# Nanobody edits against an EthD family reductase from Chloroflexota

Target: MKLVALYKKPADPEAFEKRYFEGHAPLMEQVPGLQEMKITRFKRTLAGEGFYMMVEMDFGDKETFNAAMQSQEMAAAGKDVNEFAADILTLMIAK

Starting nanobody (both chains numbered sequentially): QVQLQESGGGLVQAGGSLRLSCAASEHNEDVLAYGWFRQAPGKEREFVAAINEYTDATYYADSVKGRFTISRDNAKRTQYLQMSSLKPEDTAVYYCAARETLGPRFTEETFAYWGQGTQVTVSS

Structure prediction before any mutation:
């Protein structure tokens, strides 16, 4: 199971990426059961709503995912992302 | 696509030191970490060290902690593995690698780009 974050274009992309990779990503790496974070930056929109960046966070099986979602480390990461990206973030669960 | 080129391998006596270099052909914004793996004859390729591109946070295999140091120089697009207190067990082909992902697993499968390898031989 994966946690998927989809970000619209931030007002200041350079500041957003600095905060994300230097501050937020290290907090996510502390979440128990996290196996991998895949980052996709989008070049251009061909149709529909445009997005800036997608992050896929892989936790493996459902039990590991559920434990991660209840962890103090996930709560800390969630608090951090809301400080700088709450208005541009869509958060989804994927199989 | 980034191309990686190792240099600095060679023959060294046990207890000695050696510095490996890895040059990247270009800056690649999708690369999030660089690292080193090694492969001894007849063994699987194993993780040695990694450095985060954004934070400079470093990670080491237990077998090399305290003896090896990974670092980098952004202006030269080059990363380094400083090896000290070398042992015969450190004899291997050393591979520079890069990945486009983050996470706690440093395995061959989590790295996307690889150099050709450089031989390090530690004599007793």
């Amino acid at each position: 199971m994966k946690l998927v974050a989809l970000y619209k274009k931030p007002a200041d992309p350079e500041a957003f990426e600095k905060r994300y990779f230097e501050g937020h990503a290290p907090l996510m790496e502390q979440v128990p059961g996290l196996q991998e974070m895949k980052i996709t930056r989008f070049k251009r929109t061909l149709a529909g709503e445009g997005f800036y960046m997608m992050v896929e966070m892989d936790f493996g099986d459902k039990e590991t995912f559920n434990a991660a979602m209840q962890s103090q480390e996930m709560a800390a990461a969630g608090k951090d992302v809301n400080e700088f990206a709450a208005d541009i973030l869509t958060l989804m669960i994927a199989k | 696509q980034v191309q990686l080129q190792e240099s600095g391998g060679g023959l060294v006596q046990a207890g000695g030191s050696l510095r490996l270099s890895c040059a990247a052909s270009e800056h690649n914004e999708d690369v999030l970490a660089y690292g080193w793996f090694r492969q001894a004859p007849g063994k699987e390729r194993e993780f040695v060290a990694a450095i985060n591109e954004y934070t400079d946070a470093t990670y080491y295999a237990d077998s090399v902690k305290g003896r090896f140091t990974i670092s980098r120089d952004n202006a030269k697009r080059t990363q380094y593995l400083q090896m000290s207190s070398l042992k015969p067990e450190d004899t291997a082909v050393y591979y520079c690698a890069a990945r486009e992902t983050l996470g706690p697993r440093f395995t061959e499968e989590t790295f996307a780009y690889w150099g050709q390898g450089t031989q390090v031989t530690v004599s007793s």

All structures and binding outcomes here come from computation, not measurement.

## E100D and G103S

As a variant of the starting design, our first parent, E100D with G103S is predicted to be a far weaker binder. Both sit in CDR3: in the parent, E100 grazes target I39 and the G103 backbone hydrogen-bonds to target E29. The variant has no reliable pose, so neither edit can be singled out.

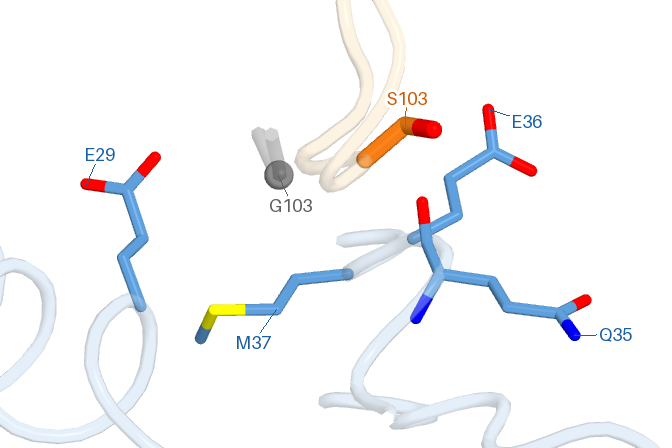
G103S overlaid on the parent's pose near target E29, Q35, E36 and M37, with the old side chain gray, the new one orange and target residues blue. Only one of the repeated predictions is pictured each time, with dashes for its possible hydrogen bonds; some don't hold up in repeat predictions, and the text doesn't count them.

## G103Q and R105N

This variant's engagement with the target likely fades sharply. Both the G103 backbone bond to target E29 and the R105 contact with target Q35 are at stake, and the model cannot place the nanobody with confidence. Replacing the glycine is the common thread so far.

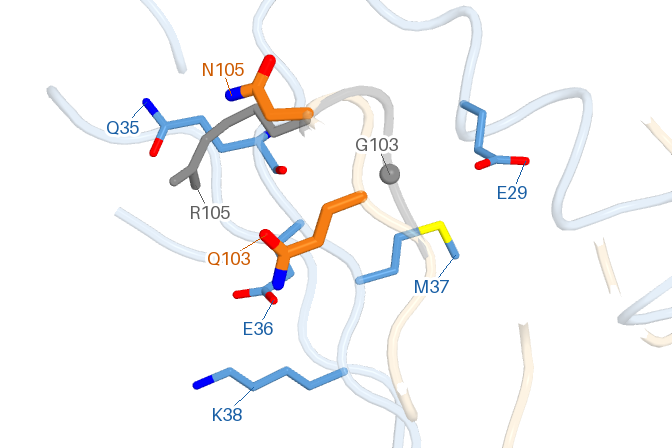
G103Q and R105N overlaid on the parent's pose near target E29 and Q35 through K38.

## L32F

With L32F, predicted binding improves greatly over the parent. This CDR1 position rests against target F21 and I39 before and after, and binder L102 now reaches F21 too. The larger aromatic ring probably fills this hydrophobic patch between helix and strand more completely. L32F is carried forward.

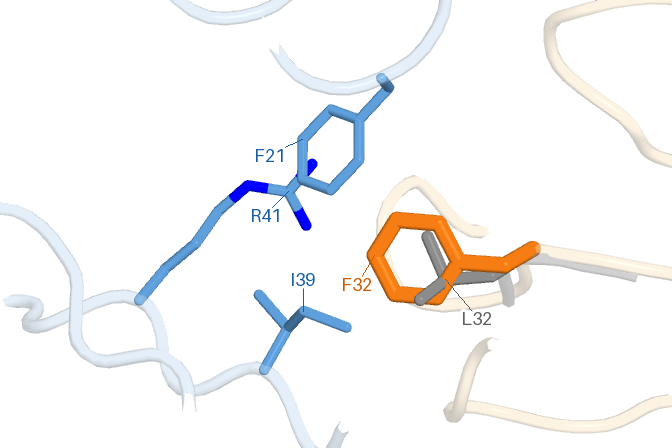
L32F beside target F21, I39 and R41.

## Y54M and R105H

Together, Y54M and R105H decrease the nanobody's predicted affinity. In CDR2, methionine keeps Y54's contact with target F21 but loses its hydrogen bond to target R41, while H105 still lies against target Q35. The missing bond is a plausible cause, though the pair leaves that unproven.

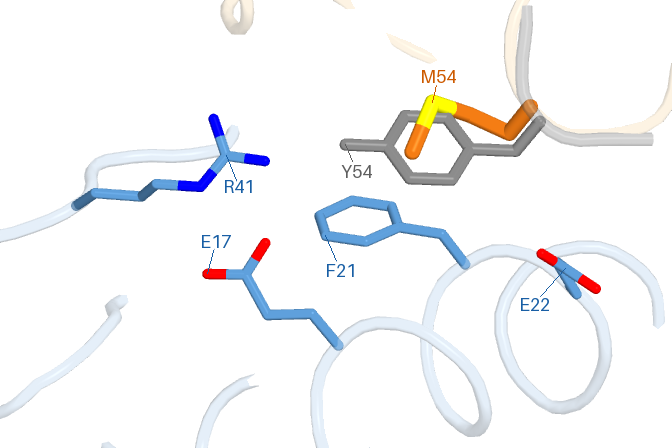
Y54M among target E17, F21, E22 and R41.

## T101I

As a variant of the parent, T101I is a weaker binder in the model. In CDR3, T101 hydrogen-bonds to target E36 and nestles against both E36 and K38. Isoleucine keeps only the packing with E36, and a new contact between binder E29 and target R41 does not compensate. These charged strand residues seem to favor a small hydroxyl-bearing neighbor over a purely hydrophobic one.

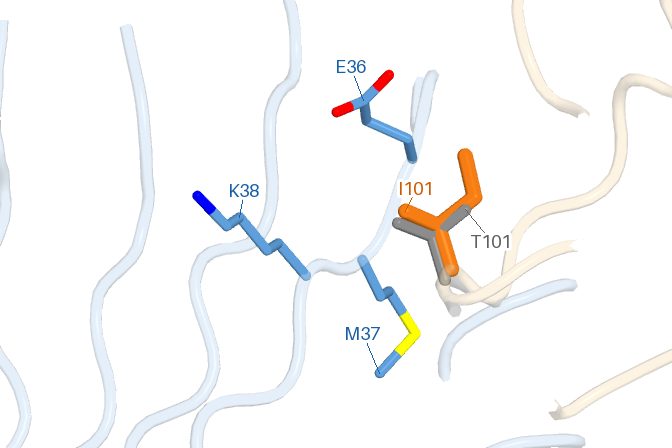
T101I next to target E36, M37 and K38.

## E29P and F32L

With these CDR1 edits, engagement likely fades. Binder P29 keeps the backbone hydrogen bond to target R41, and L32 still meets target F21 and I39. Binder Y54 picks up target E22, while R105 leaves target Q35. Undoing the favorable phenylalanine could account for the decline without any harm from proline.

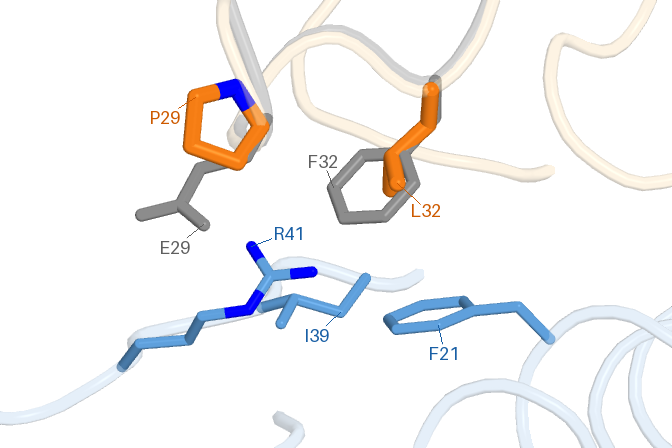
F32L and E29P near target F21, I39 and R41.

## R105K

For R105K, predicted binding holds steady. Arginine leans on target Q35, whereas lysine finds no lasting partner, which suggests this contact contributes little. The parent keeps R105.

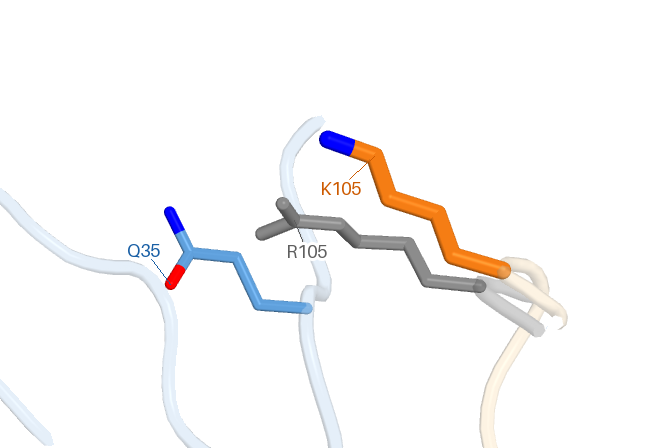
R105K beside target Q35.

## E109S

The E109S edit leaves predicted affinity essentially unchanged. Neither side chain at this CDR3 position makes a persistent target contact, so removing the charge apparently matters little. The parent keeps E109.

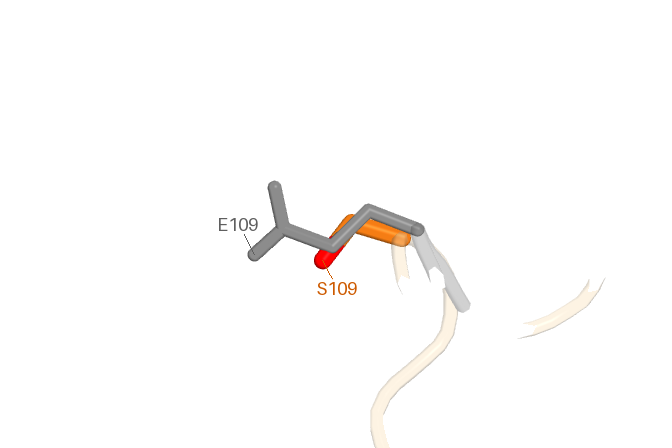
E109S, with no target residue near enough to draw.

## V31I and F32L

This pair is expected to bind more weakly than the parent. CDR1 position 31 stays off the target as either residue, and L32 again covers target F21 and I39 with a smaller side chain. The contact with target E22 passes from binder T55 to Y54. Losing the ring is the likelier explanation.

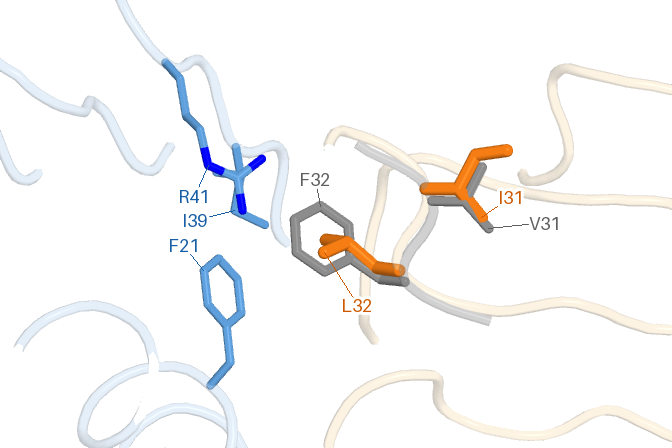
F32L and V31I, with target F21, I39 and R41.

## G103Y

The G103Y variant's engagement likely collapses. The parent's backbone bond to target E29 gives way to a complex with no dependable arrangement. This edit stands alone, so replacing the glycine can be enough to do that. The loop may have no room for a side chain here, or may need backbone angles that only glycine adopts easily.

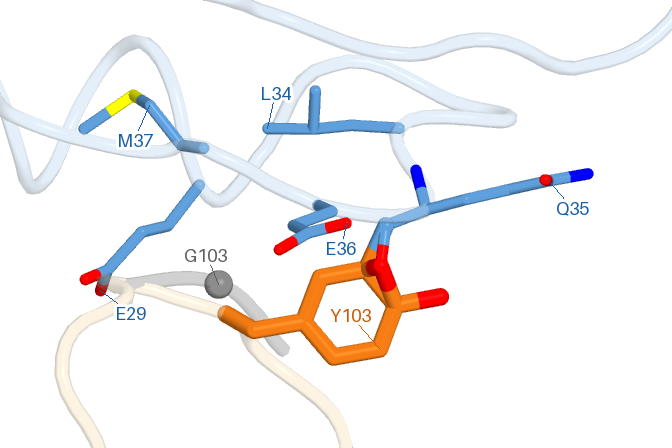
G103Y near target E29 and L34 through M37.

## F32L and T55S

With F32L and T55S, predicted binding deteriorates sharply. L32 retains target F21 and I39, and S55 in CDR2 adds target P26 to the E22 contact that threonine had. Binder N52 and Y59 gain hydrogen bonds to target E29, but Y54 loses its bond to target R41. CDR2 may have shifted unfavorably, compounding the loss of the ring. New contacts alone do not guarantee a better interface.

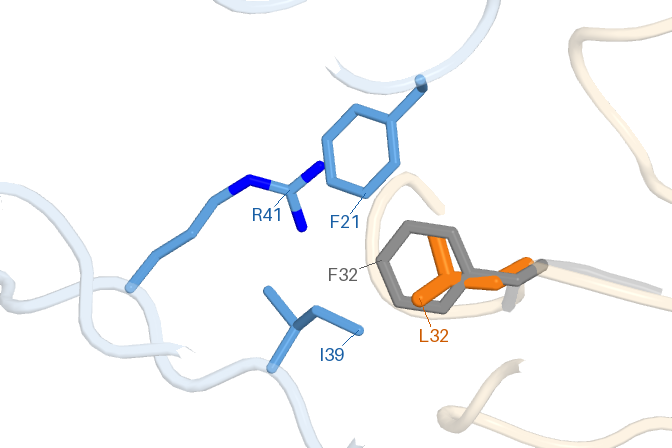
F32L against target F21, I39 and R41.

## A33G and T110R

Together, A33G and T110R increase predicted affinity. In CDR3, T110 only brushes target E36, whereas arginine lies against it and forms a salt bridge. Binder R99 now bridges to E36 as well. Position 33 in CDR1 has no stable target contact either way. Charge pairing is the natural explanation, although glycine could help indirectly. Both edits enter the parent.

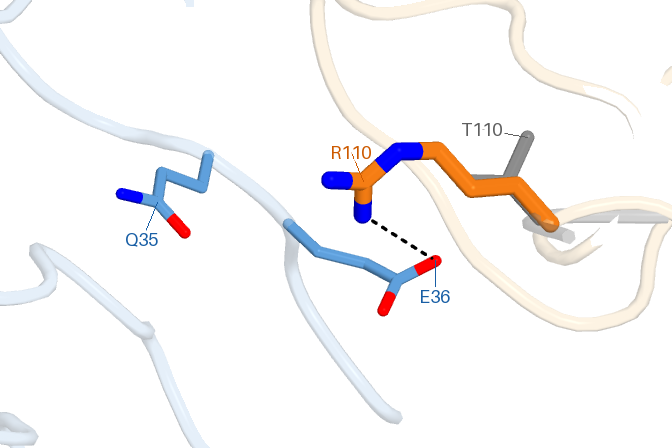
T110R beside target Q35 and E36.

## V31I and F111Y

As a variant of the updated parent, V31I with F111Y is a stronger predicted binder. Neither CDR1 position 31 nor CDR3 position 111 holds a contact with the target, before or after, so the contacts do not explain the gain. Both edits are carried forward.

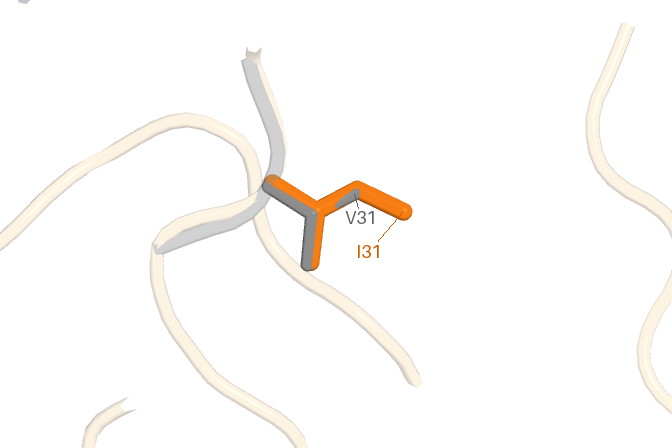
V31I, with no target residue within drawing range.

## Y54T and R99K

This variant's engagement likely weakens. T54 touches target F21 and E22 but lacks tyrosine's hydrogen bond to target R41. In CDR3, K99 keeps the positive charge yet loses arginine's salt bridge to target E36. Either loss could matter, and both may come down to shorter reach.

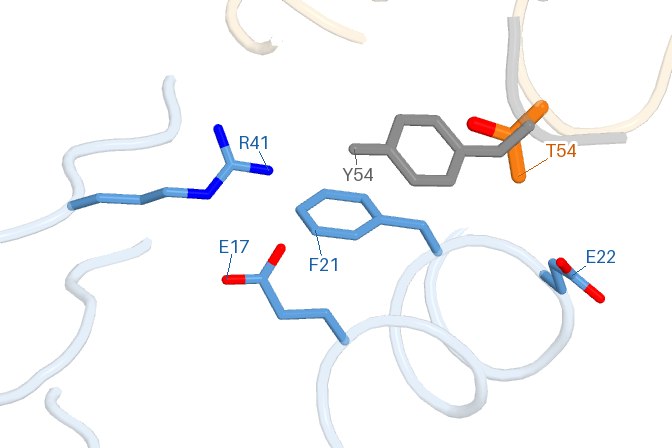
Y54T among target E17, F21, E22 and R41.

## F32L and R110S

Here predicted binding falls far below the parent's. L32 stays on target F21 and I39, while S110 offers target E36 a hydrogen bond in place of a salt bridge. The bridge from binder R99 disappears too, and R105 gains a hydrogen bond to target Q35. Weakening the hydrophobic and charged patches together probably explains the size of the drop.

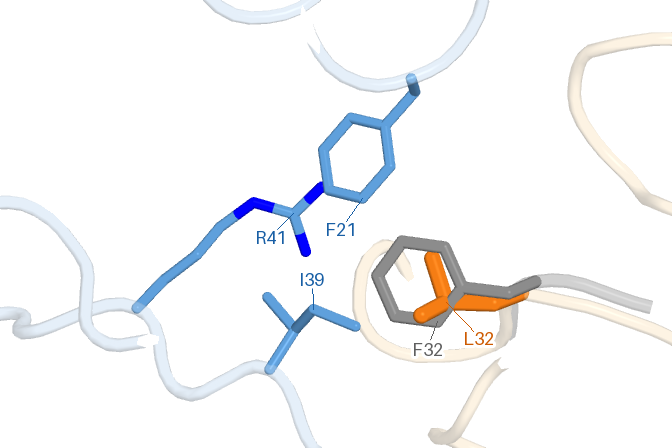
F32L near target F21, I39 and R41.

## F32Y

The F32Y edit does not appreciably alter predicted affinity. Tyrosine preserves the ring contacts with target F21 and I39, and also touches and hydrogen-bonds to target R41. The ring seems to be what counts, and the new bond may only repay the cost of taking a hydroxyl out of water. F32 stays.

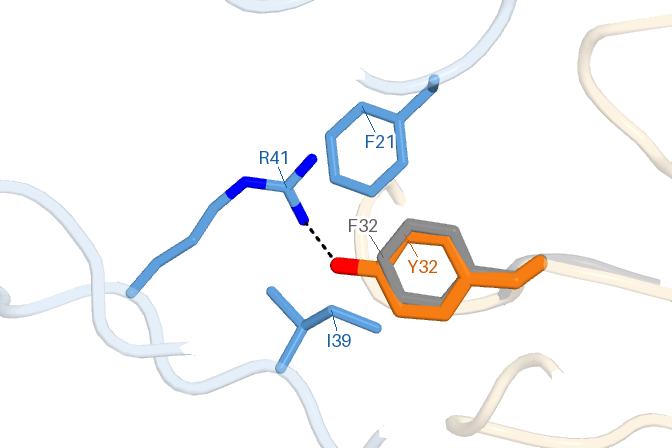
F32Y with target F21, I39 and R41.

## E29P and F32N

This pair is modelled as a weaker binder than the parent. Binder P29 again preserves the backbone bond to target R41, but N32 only skims target F21 and I39. A small polar amide looks poorly suited to that hydrophobic patch, though proline's share is not isolated.

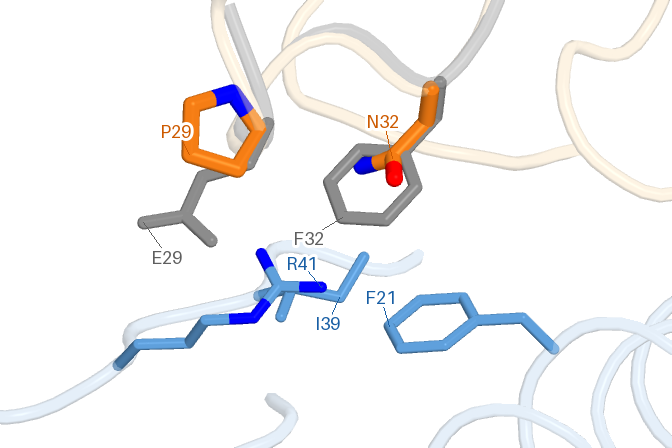
F32N and E29P near target F21, I39 and R41.

## G103A and R110E

With G103A and R110E, engagement likely drops steeply. No convincing pose emerges to support either the backbone bond to target E29 or the contact with target E36. Alanine may disturb the loop, as other replacements of G103 seem to, while E110 would bring like charges together at E36. Either could suffice.

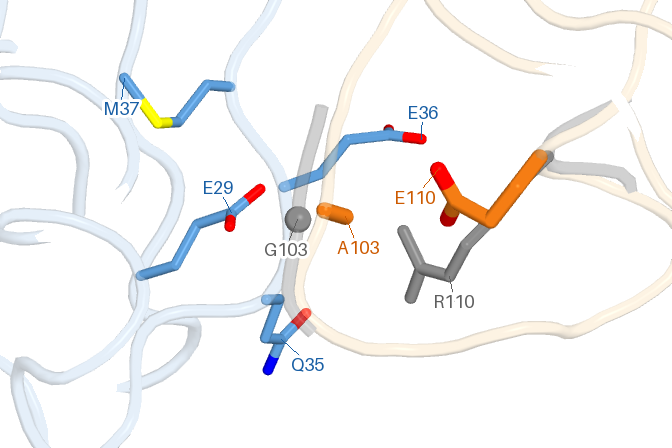
G103A and R110E overlaid on the parent's pose near target E29, Q35, E36 and M37.

## What the predictions favor

The best design carries V31I, L32F, A33G, T110R and F111Y. It has a confidently modelled interface and is predicted to bind far better than the starting nanobody.

Final sequence: QVQLQESGGGLVQAGGSLRLSCAASEHNEDIFGYGWFRQAPGKEREFVAAINEYTDATYYADSVKGRFTISRDNAKRTQYLQMSSLKPEDTAVYYCAARETLGPRFTEERYAYWGQGTQVTVSS

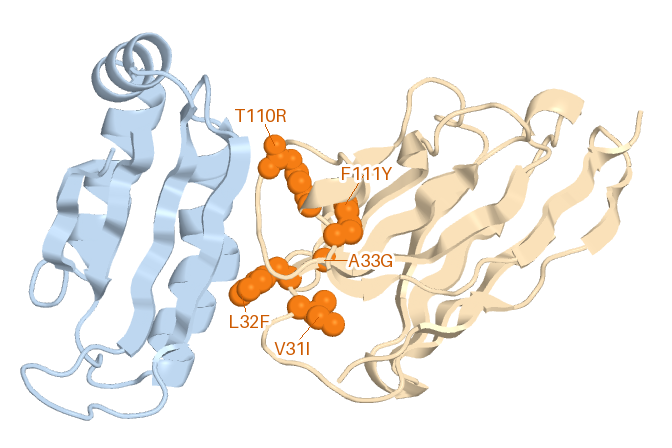
The final complex, with the target pale blue, the binder pale orange and side chains that differ from the start as orange spheres.

The predictions favor an aromatic ring at binder position 32, either phenylalanine or tyrosine, over target F21 and I39. Binder L102 shares that hydrophobic patch and hydrogen-bonds backbone to backbone with target M37, though it is never edited. Binder Y54 both touches F21 and bonds to target R41, which also receives a salt bridge from binder D30 and a hydrogen bond from the binder E29 backbone.

Target E36 appears to want positive and polar partners: arginines at binder positions 99 and 110, and the threonine hydroxyl at 101. The arginine evidence comes from paired edits, so it is less direct. Glycine is favored at 103, where the backbone meets target E29, and every variant replacing it loses a reliable pose. Positions 105 and 109 look more forgiving.

The predictions argue against a side chain at 103, a smaller nonaromatic residue at 32 and isoleucine at 101. More tentatively, avoid giving up the Y54 bond to R41 or removing positive charge from around target E36.